# Nanobody side chains at the surface of an Arthrobacter acetyltransferase

Target, an acetyltransferase from an unclassified Arthrobacter: MTTISESIPPTAEALTLYAAVGWTAYTRDPARLERSLAGSHLVLTARDDAGTLLGLARTVSDGESICYLQDILVAPAARRSGIGRALLQDIRHRYQQCMFLALTTDAEGTPDATGSHPFYASMGFRRHADLGLAAFGLRP

Starting nanobody (both chains numbered sequentially): QVQLQESGGGLVQAGGSLRLSCAASGSIISDYDITWYRQAPGKQREWVATMLPDGNEVYASSVEGRFTLSRDNAKNTVYLQMNSLKPEDTAVYYCNLFKDAEDYWGQGTQVTVSS

In silico complex, binder last:
């Protein structure tokens, strides 16, 4: 049984989860991760009966015009348990009044895209191009 | 043509129990994410609990330990057993089936918990 809470986990727990999924940019700078979680509009955690952190999702949003799904991650041992779907379903409904829900994910043709693209499509997301949009980014 | 019919709502005193039912037609409920939502007057719709096709259950922290999902595949029905009810559980409760970017909703059943 898994429980989803609106909560910011202790930074040490968060670091363990981010490290387990290989997101080393965050694990190299714990203070940045801590500030990123604190600055998020919403942080959801998924925990098992023992209290183990199995998943996390976080958003950046004004609550009105846009919700950006910045992170969604599930511990490798807990994948295929539906936790990622439950987190994203909760977010979809919390932000159903926003004009736009957006994310960026793995580029087409990369190994990780074979899992992530079907996942987001099954949850009702379409590619930005299919919505008449293009996504631009800059690495400062 | 999936149709959902919620039932089992009513008026109950704090500390009491109710069992909500969601009967489905036009689909096989075990193929879907089955979710209960609730909406109190003047509030946004709130996710309560989800049963996944493999039987895994996920609960909001506000109801964990008090609410329990169950499913009867022969009756194509999902249940929400609500124990230790509090006035803040007062809401219209909605059943939702979700698969492949498609949502199906019932009309909702009112639950009122008095002090």
């Amino acid at each position: 049984m898994t429980t989803i809470s609106e909560s910011i986990p202790p930074t040490a727990e968060a670091l363990t989860l981010y490290a387990a999924v290989g997101w080393t940019a965050y694990t190299r700078d714990p203070a940045r991760l801590e500030r990123s979680l604190a600055g998020s509009h919403l942080v959801l955690t998924a925990r098992d009966d023992a209290g183990t952190l199995l998943g996390l999702a976080r958003t950046v949003s004004d609550g009105e015009s846009i919700c950006y799904l910045q992170d969604i991650l599930v511990a490798p041992a807990a994948r295929r348990s539906g936790i990622g779907r439950a987190l994203l379903q909760d977010i979809r409904h919390r932000y159903q009044q926003c004009m736009f829900l957006a994310l960026t994910t793995d580029a087409e043709g990369t190994p990780d895209a074979t899992g992530s693209h079907p996942f987001y499509a099954s949850m009702g997301f379409r590619r930005h191009a299919d919505l008449g949009l293009a996504a631009f980014g800059l690495r400062p | 043509q999936v149709q959902l019919q919620e039932s089992g709502g009513g008026l109950v005193q704090a500390g009491g129990s109710l069992r909500l039912s969601c009967a489905a037609s036009g689909s096989i409920i075990s193929d879907y994410d089955i979710t209960w939502y609730r909406q109190a007057p003047g509030k946004q719709r709130e996710w309560v609990a989800t049963m996944l096709p493999d039987g895994n259950e996920v609960y909001a922290s506000s109801v964990e330990g008090r609410f329990t999902l169950s499913r009867d595949n022969a009756k194509n029905t999902v249940y929400l057993q609500m124990n230790s009810l509090k006035p803040e559980d007062t809401a219209v409760y909605y059943c939702n089936l979700f698969k492949d970017a498609e949502d199906y909703w019932g009309q909702g059943t009112q639950v009122t918990v008095s002090s």

Every structure and effect on binding described here came from computation, not experiment.

## CDR3 and the neighbouring CDR2

The first variant changed the binder's aspartate 100 to phenylalanine and was predicted to associate far less readily than the starting design. Asp100, in CDR3, had only grazed target Ser122, yet the variant could not be placed reliably on the target. So faint a contact did not explain the loss; the aspartate may have supported the loop's shape.

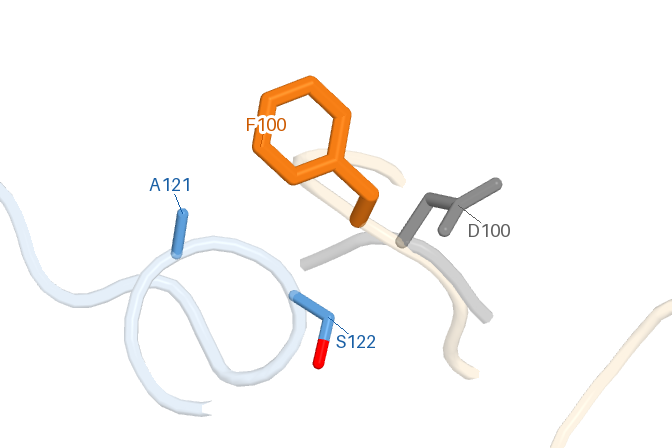
Aspartate 100 to phenylalanine near target Ala121 and Ser122, with the old side chain gray, the new one orange and target residues blue. Each close-up shows one of several predicted models, with close polar atoms joined by dashes; some don't hold up in repeat predictions, and the text doesn't count them.

With glutamate 57 to asparagine, phenylalanine 98 to glycine and aspartate 103 to proline, the predicted hold loosened greatly, and no dependable binding position emerged. In CDR2, Glu57 had made a backbone hydrogen bond with target Thr2. In CDR3, Phe98 had rested against target Gln89, Arg92 and Met123, while Asp103 formed a salt bridge with Arg92. Glycine removed bulk and proline removed charge, but their effects could not be separated.

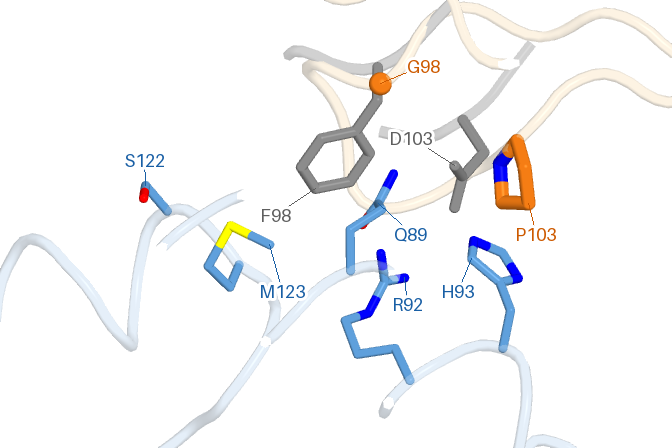
Phenylalanine 98 to glycine and aspartate 103 to proline, laid onto the earlier pose near target Gln89, Arg92 and Met123.

## CDR1 and CDR2 beside the target's helix

The binder bearing isoleucine 34 to methionine and leucine 52 to phenylalanine outperformed the starting design in predicted binding and became the running best. Position 34, in CDR1, made no lasting target contact with either side chain. In CDR2, Leu52 had reached only target Gly82, whereas Phe52 also covered Arg85 and Ala86.

Glycine and alanine leave room on a helix for a broad ring, so Phe52 was the likelier contributor, though it was not tested alone. Binder Arg45 also gained a hydrogen bond to target Gln96, while binder Asn56 and Ala101 lost theirs to Ser81 and Ser122.

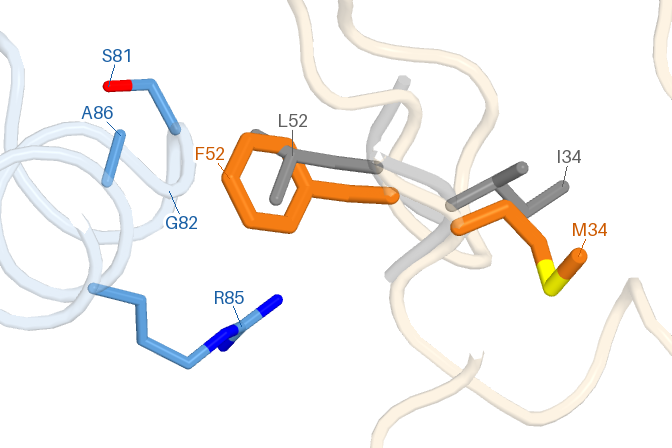
Leucine 52 to phenylalanine and isoleucine 34 to methionine, with target Gly82, Arg85 and Ala86.

Given valine 58 to isoleucine, the model expected improved binding, and this replacement was carried forward. In CDR2, Val58 had nestled against target Thr2, Ile4 and Ala86. Isoleucine kept these and reached Gly82 and Ile83, suggesting that its extra carbon filled a nonpolar gap between the target's first strand and the helix. Binder Asn56 regained its hydrogen bond, while Arg45 lost its own.

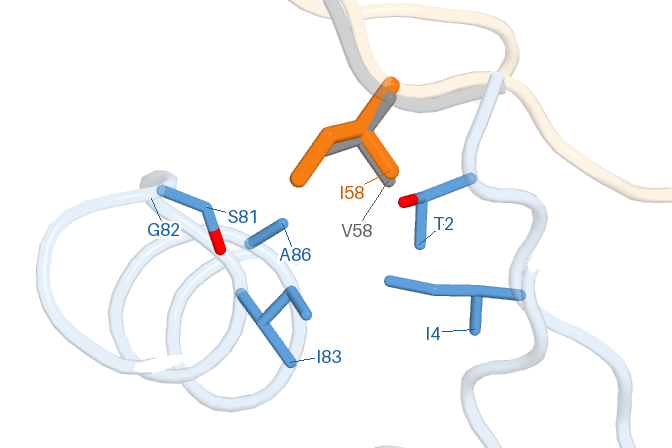
Valine 58 to isoleucine among target Thr2, Ile4, Gly82, Ile83 and Ala86.

## Contacts with the target's first strand and helical face

Predicted binding deteriorated sharply after tyrosine 59 to phenylalanine and phenylalanine 98 to tyrosine, and the complex became uncertain. Binder Tyr59, in CDR2, had lain against target Met1 and formed backbone hydrogen bonds with Thr2 and Ile4, which phenylalanine could in principle retain. Either removing its hydroxyl or adding one to the ring at 98, beside target Gln89, Arg92 and Met123, might have been responsible.

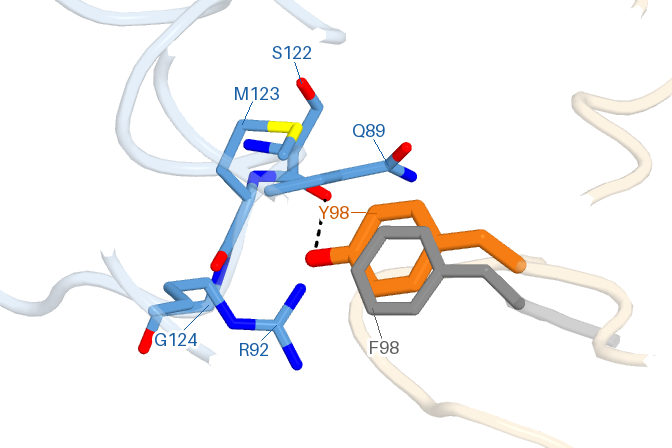
Phenylalanine 98 to tyrosine near target Gln89, Arg92 and Met123.

All told, the variant with aspartate 33 to phenylalanine and alanine 101 to glycine was predicted to bind far more weakly, with no settled placement. Asp33, in CDR1, had formed a salt bridge with target Arg85, while Ala101, in CDR3, only skimmed target Ala121 through Gly124. Trading a matched charge for a bulky ring seemed the likelier problem, although the pair left that unproven.

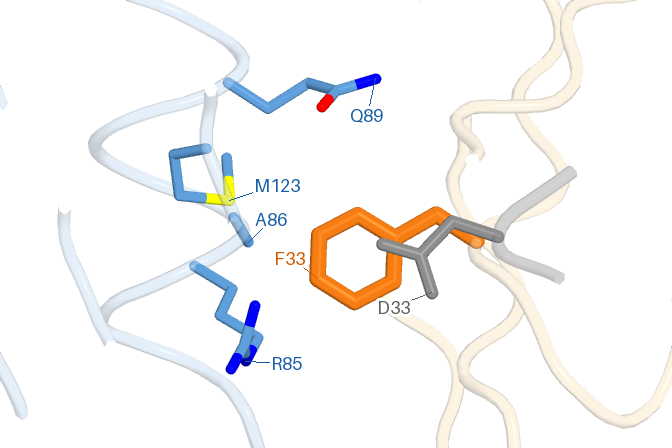
Aspartate 33 to phenylalanine near target Arg85, Ala86 and Gln89.

A variant combining aspartate 54 to asparagine, glutamate 57 to threonine and isoleucine 58 to valine was predicted to associate less readily than the running best. Within CDR2, Asn54 newly brushed target Arg80, and position 57 stayed in marginal contact with Thr2. Val58 gave up target Gly82 and Ile83, consistent with the earlier advantage of isoleucine. Binder Asn56 also lost its hydrogen bond, and new contacts from binder Gln44 to target Arg94 evidently did not compensate.

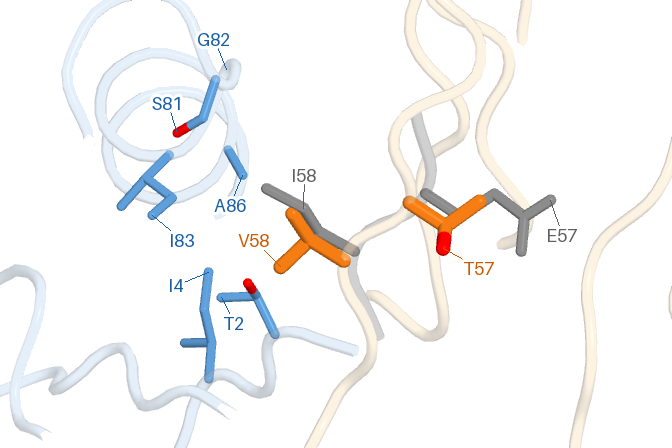
Isoleucine 58 to valine and glutamate 57 to threonine near target Thr2, Ile4, Gly82 and Ile83.

With asparagine 56 to tyrosine and tyrosine 59 to lysine, the modelled hold loosened drastically and the binder's position became unreliable. In CDR2, Asn56 had hydrogen bonded to the backbone of target Ser81, and Tyr59 had lain along the target's N-terminus. A ring may have been too large at 56, or a flexible, charged chain a poor partner for target Met1.

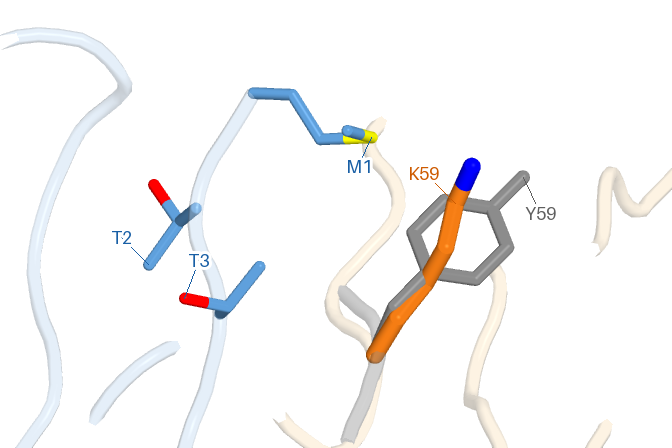
Tyrosine 59 to lysine, laid onto the earlier pose beside target Met1, Thr2 and Thr3.

The binder bearing phenylalanine 98 to isoleucine underperformed the running best by a wide predicted margin. Ile98 kept target Met123 but no longer met Gln89 or Arg92. Binder Asp103 also lost a hydrogen bond to target His93, although Asp33 gained contact with Arg85. Isoleucine's shorter reach or its branch next to the backbone could have been at fault.

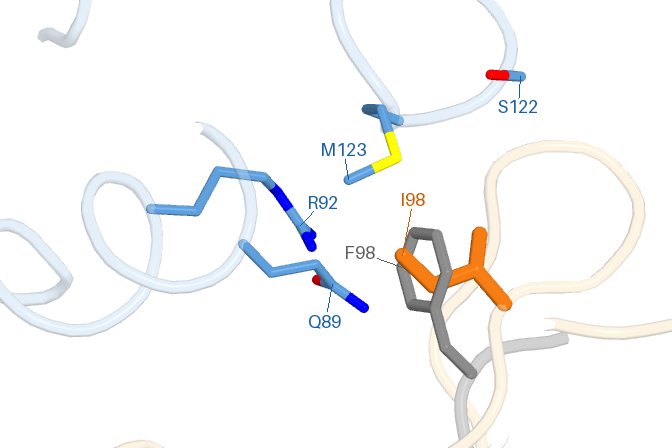
Phenylalanine 98 to isoleucine near target Gln89, Arg92 and Met123.

Given aspartate 33 to phenylalanine, tyrosine 59 to asparagine and aspartate 103 to threonine, the model expected greatly diminished binding and found no trustworthy arrangement. The variant removed the acidic partners of target Arg85 and Arg92, along with the ring beside Met1. Any of these losses could have mattered.

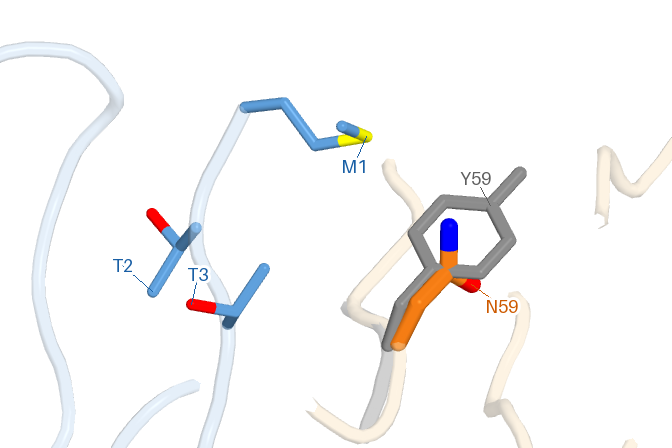
Tyrosine 59 to asparagine, laid onto the earlier pose near target Met1, Thr2 and Thr3.

## The start of CDR1

Predicted binding remained comparable after isoleucine 29 to valine, and the running best was retained. Neither side chain engaged the target steadily, so trimming one carbon probably had little to disturb.

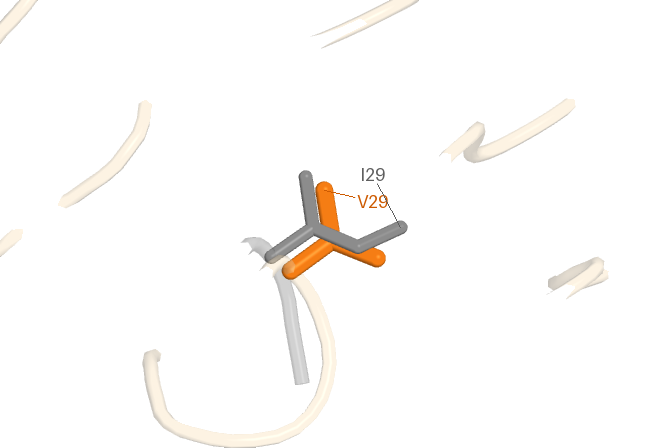
Isoleucine 29 to valine, with no target residue close enough to draw.

Overall, the isoleucine 28 to serine variant was predicted to bind about as well as the running best, and was not kept. This position also made no stable target contact before or after. Elsewhere, binder Ser61 lost a hydrogen bond to target Ser5 without evident cost.

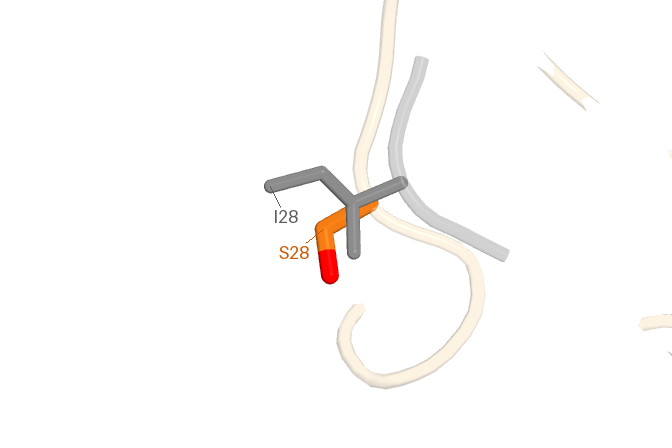
Isoleucine 28 to serine, with no target residue within drawing range.

## CDR2, CDR3 and the polar contacts around them

The variant carrying glutamate 57 to isoleucine, phenylalanine 98 to leucine and alanine 101 to glycine was predicted to associate more readily and became the running best. Ile57 dropped a faint contact with target Thr2, Leu98 retained only Met123, and Gly101 made a backbone hydrogen bond with Ser122. In the binder's framework, Tyr37 exchanged its hydrogen bond to target His93 for bonds to Gln89, and Trp47 reached Ala86.

Leu98 gave up the same contacts as Ile98 had, so those contacts alone could not explain the earlier loss. Leucine, branching farther from the backbone, may have fitted better, or the accompanying replacements may have compensated. The result also pointed toward Phe33, rather than Gly101, as the trouble in their earlier pairing.

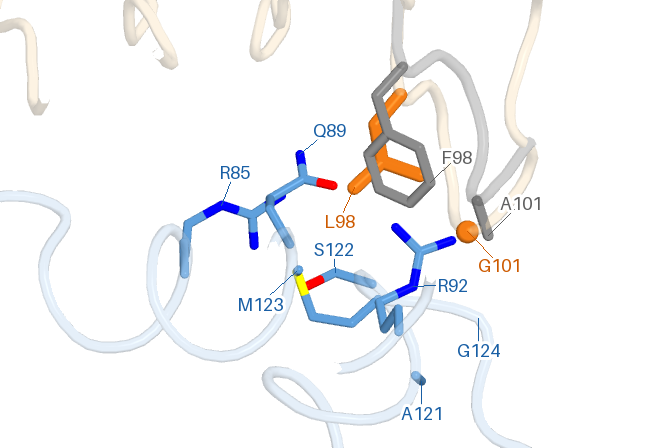
Phenylalanine 98 to leucine and alanine 101 to glycine near target Gln89, Arg92, Ser122 and Met123.

With asparagine 56 to histidine, the predicted hold loosened greatly. His56 preserved the hydrogen bond to the target's Ser81 backbone and also pressed against that residue. Binder Tyr37 regained its bond to target His93, while Trp47 lost contact with Gln89. These changes did not readily explain so large a drop, though a poor fit for rings at 56 would agree with the Tyr56 variant.

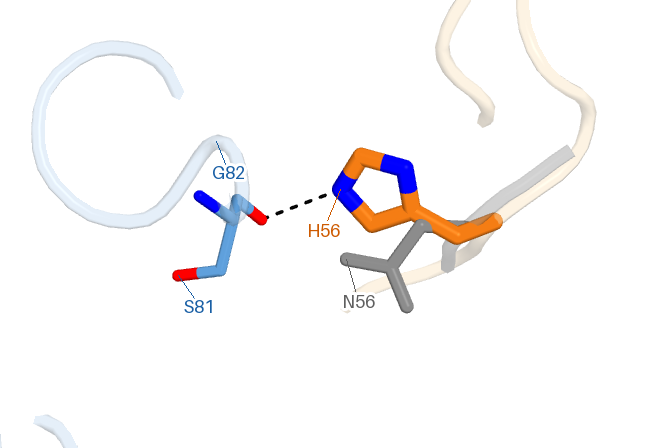
Asparagine 56 to histidine beside target Ser81 and Gly82.

The binder bearing aspartate 33 to leucine and aspartate 103 to lysine fell far below the running best in predicted binding, and its placement was unresolved. Leucine could not form a salt bridge with target Arg85. Lysine put a positive charge where Asp103 had paired with target Arg92 and His93, plausibly adding repulsion.

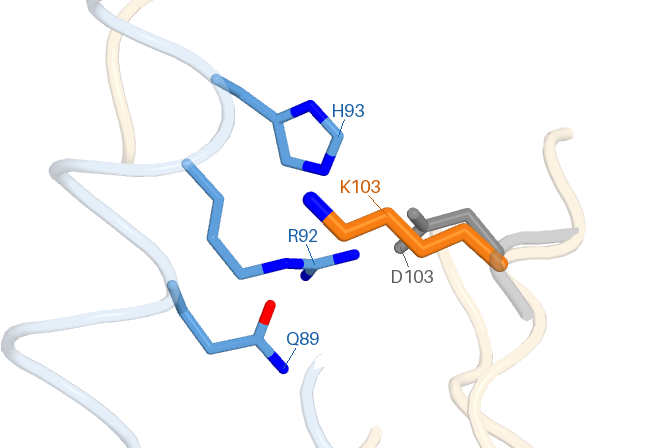
Aspartate 103 to lysine, laid onto the earlier pose near target Gln89, Arg92 and His93.

## The whole interface

The best design carried Met34, Phe52, Ile57, Ile58, Leu98 and Gly101. It had a confidently modelled interface and far better predicted binding than the start.

Final sequence: QVQLQESGGGLVQAGGSLRLSCAASGSIISDYDMTWYRQAPGKQREWVATMFPDGNIIYASSVEGRFTLSRDNAKNTVYLQMNSLKPEDTAVYYCNLLKDGEDYWGQGTQVTVSS

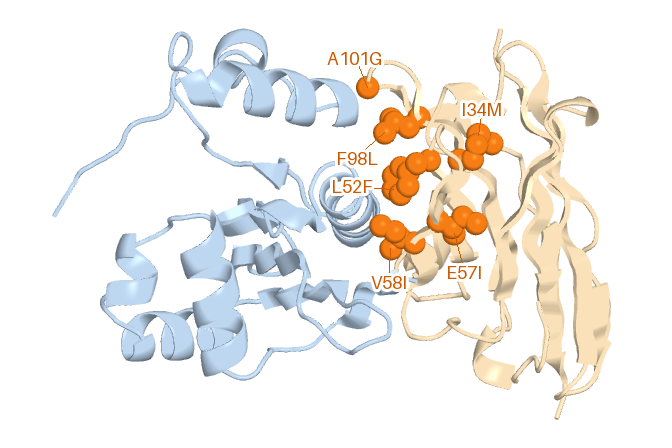
The final complex, with the target pale blue, the binder pale orange and side chains differing from the start as orange spheres.

The predictions favored nonpolar binder side chains over the target's Gly82 to Ala86 patch. Isoleucine at 58 had the clearest support, and phenylalanine at 52 probably helped. At 98, phenylalanine or leucine suited target Met123, with leucine tested only alongside Ile57 and Gly101.

They also favored keeping binder Asp33 and Asp103 opposite target Arg85 and Arg92, and Tyr59 along the target's first strand. Every variant replacing these fared far worse, though always with other replacements present. Framework Tyr37, Trp47 and Trp105 covered the target's helix, and Ser61 paired with its strand, but none was varied.

The replacements most clearly disfavored in the predictions were histidine at 56, isoleucine at 98 and phenylalanine at 100, each costly on its own. Asparagine at 56 and aspartate at 100 were the safer choices, while the replacements at 28 and 29 made little difference.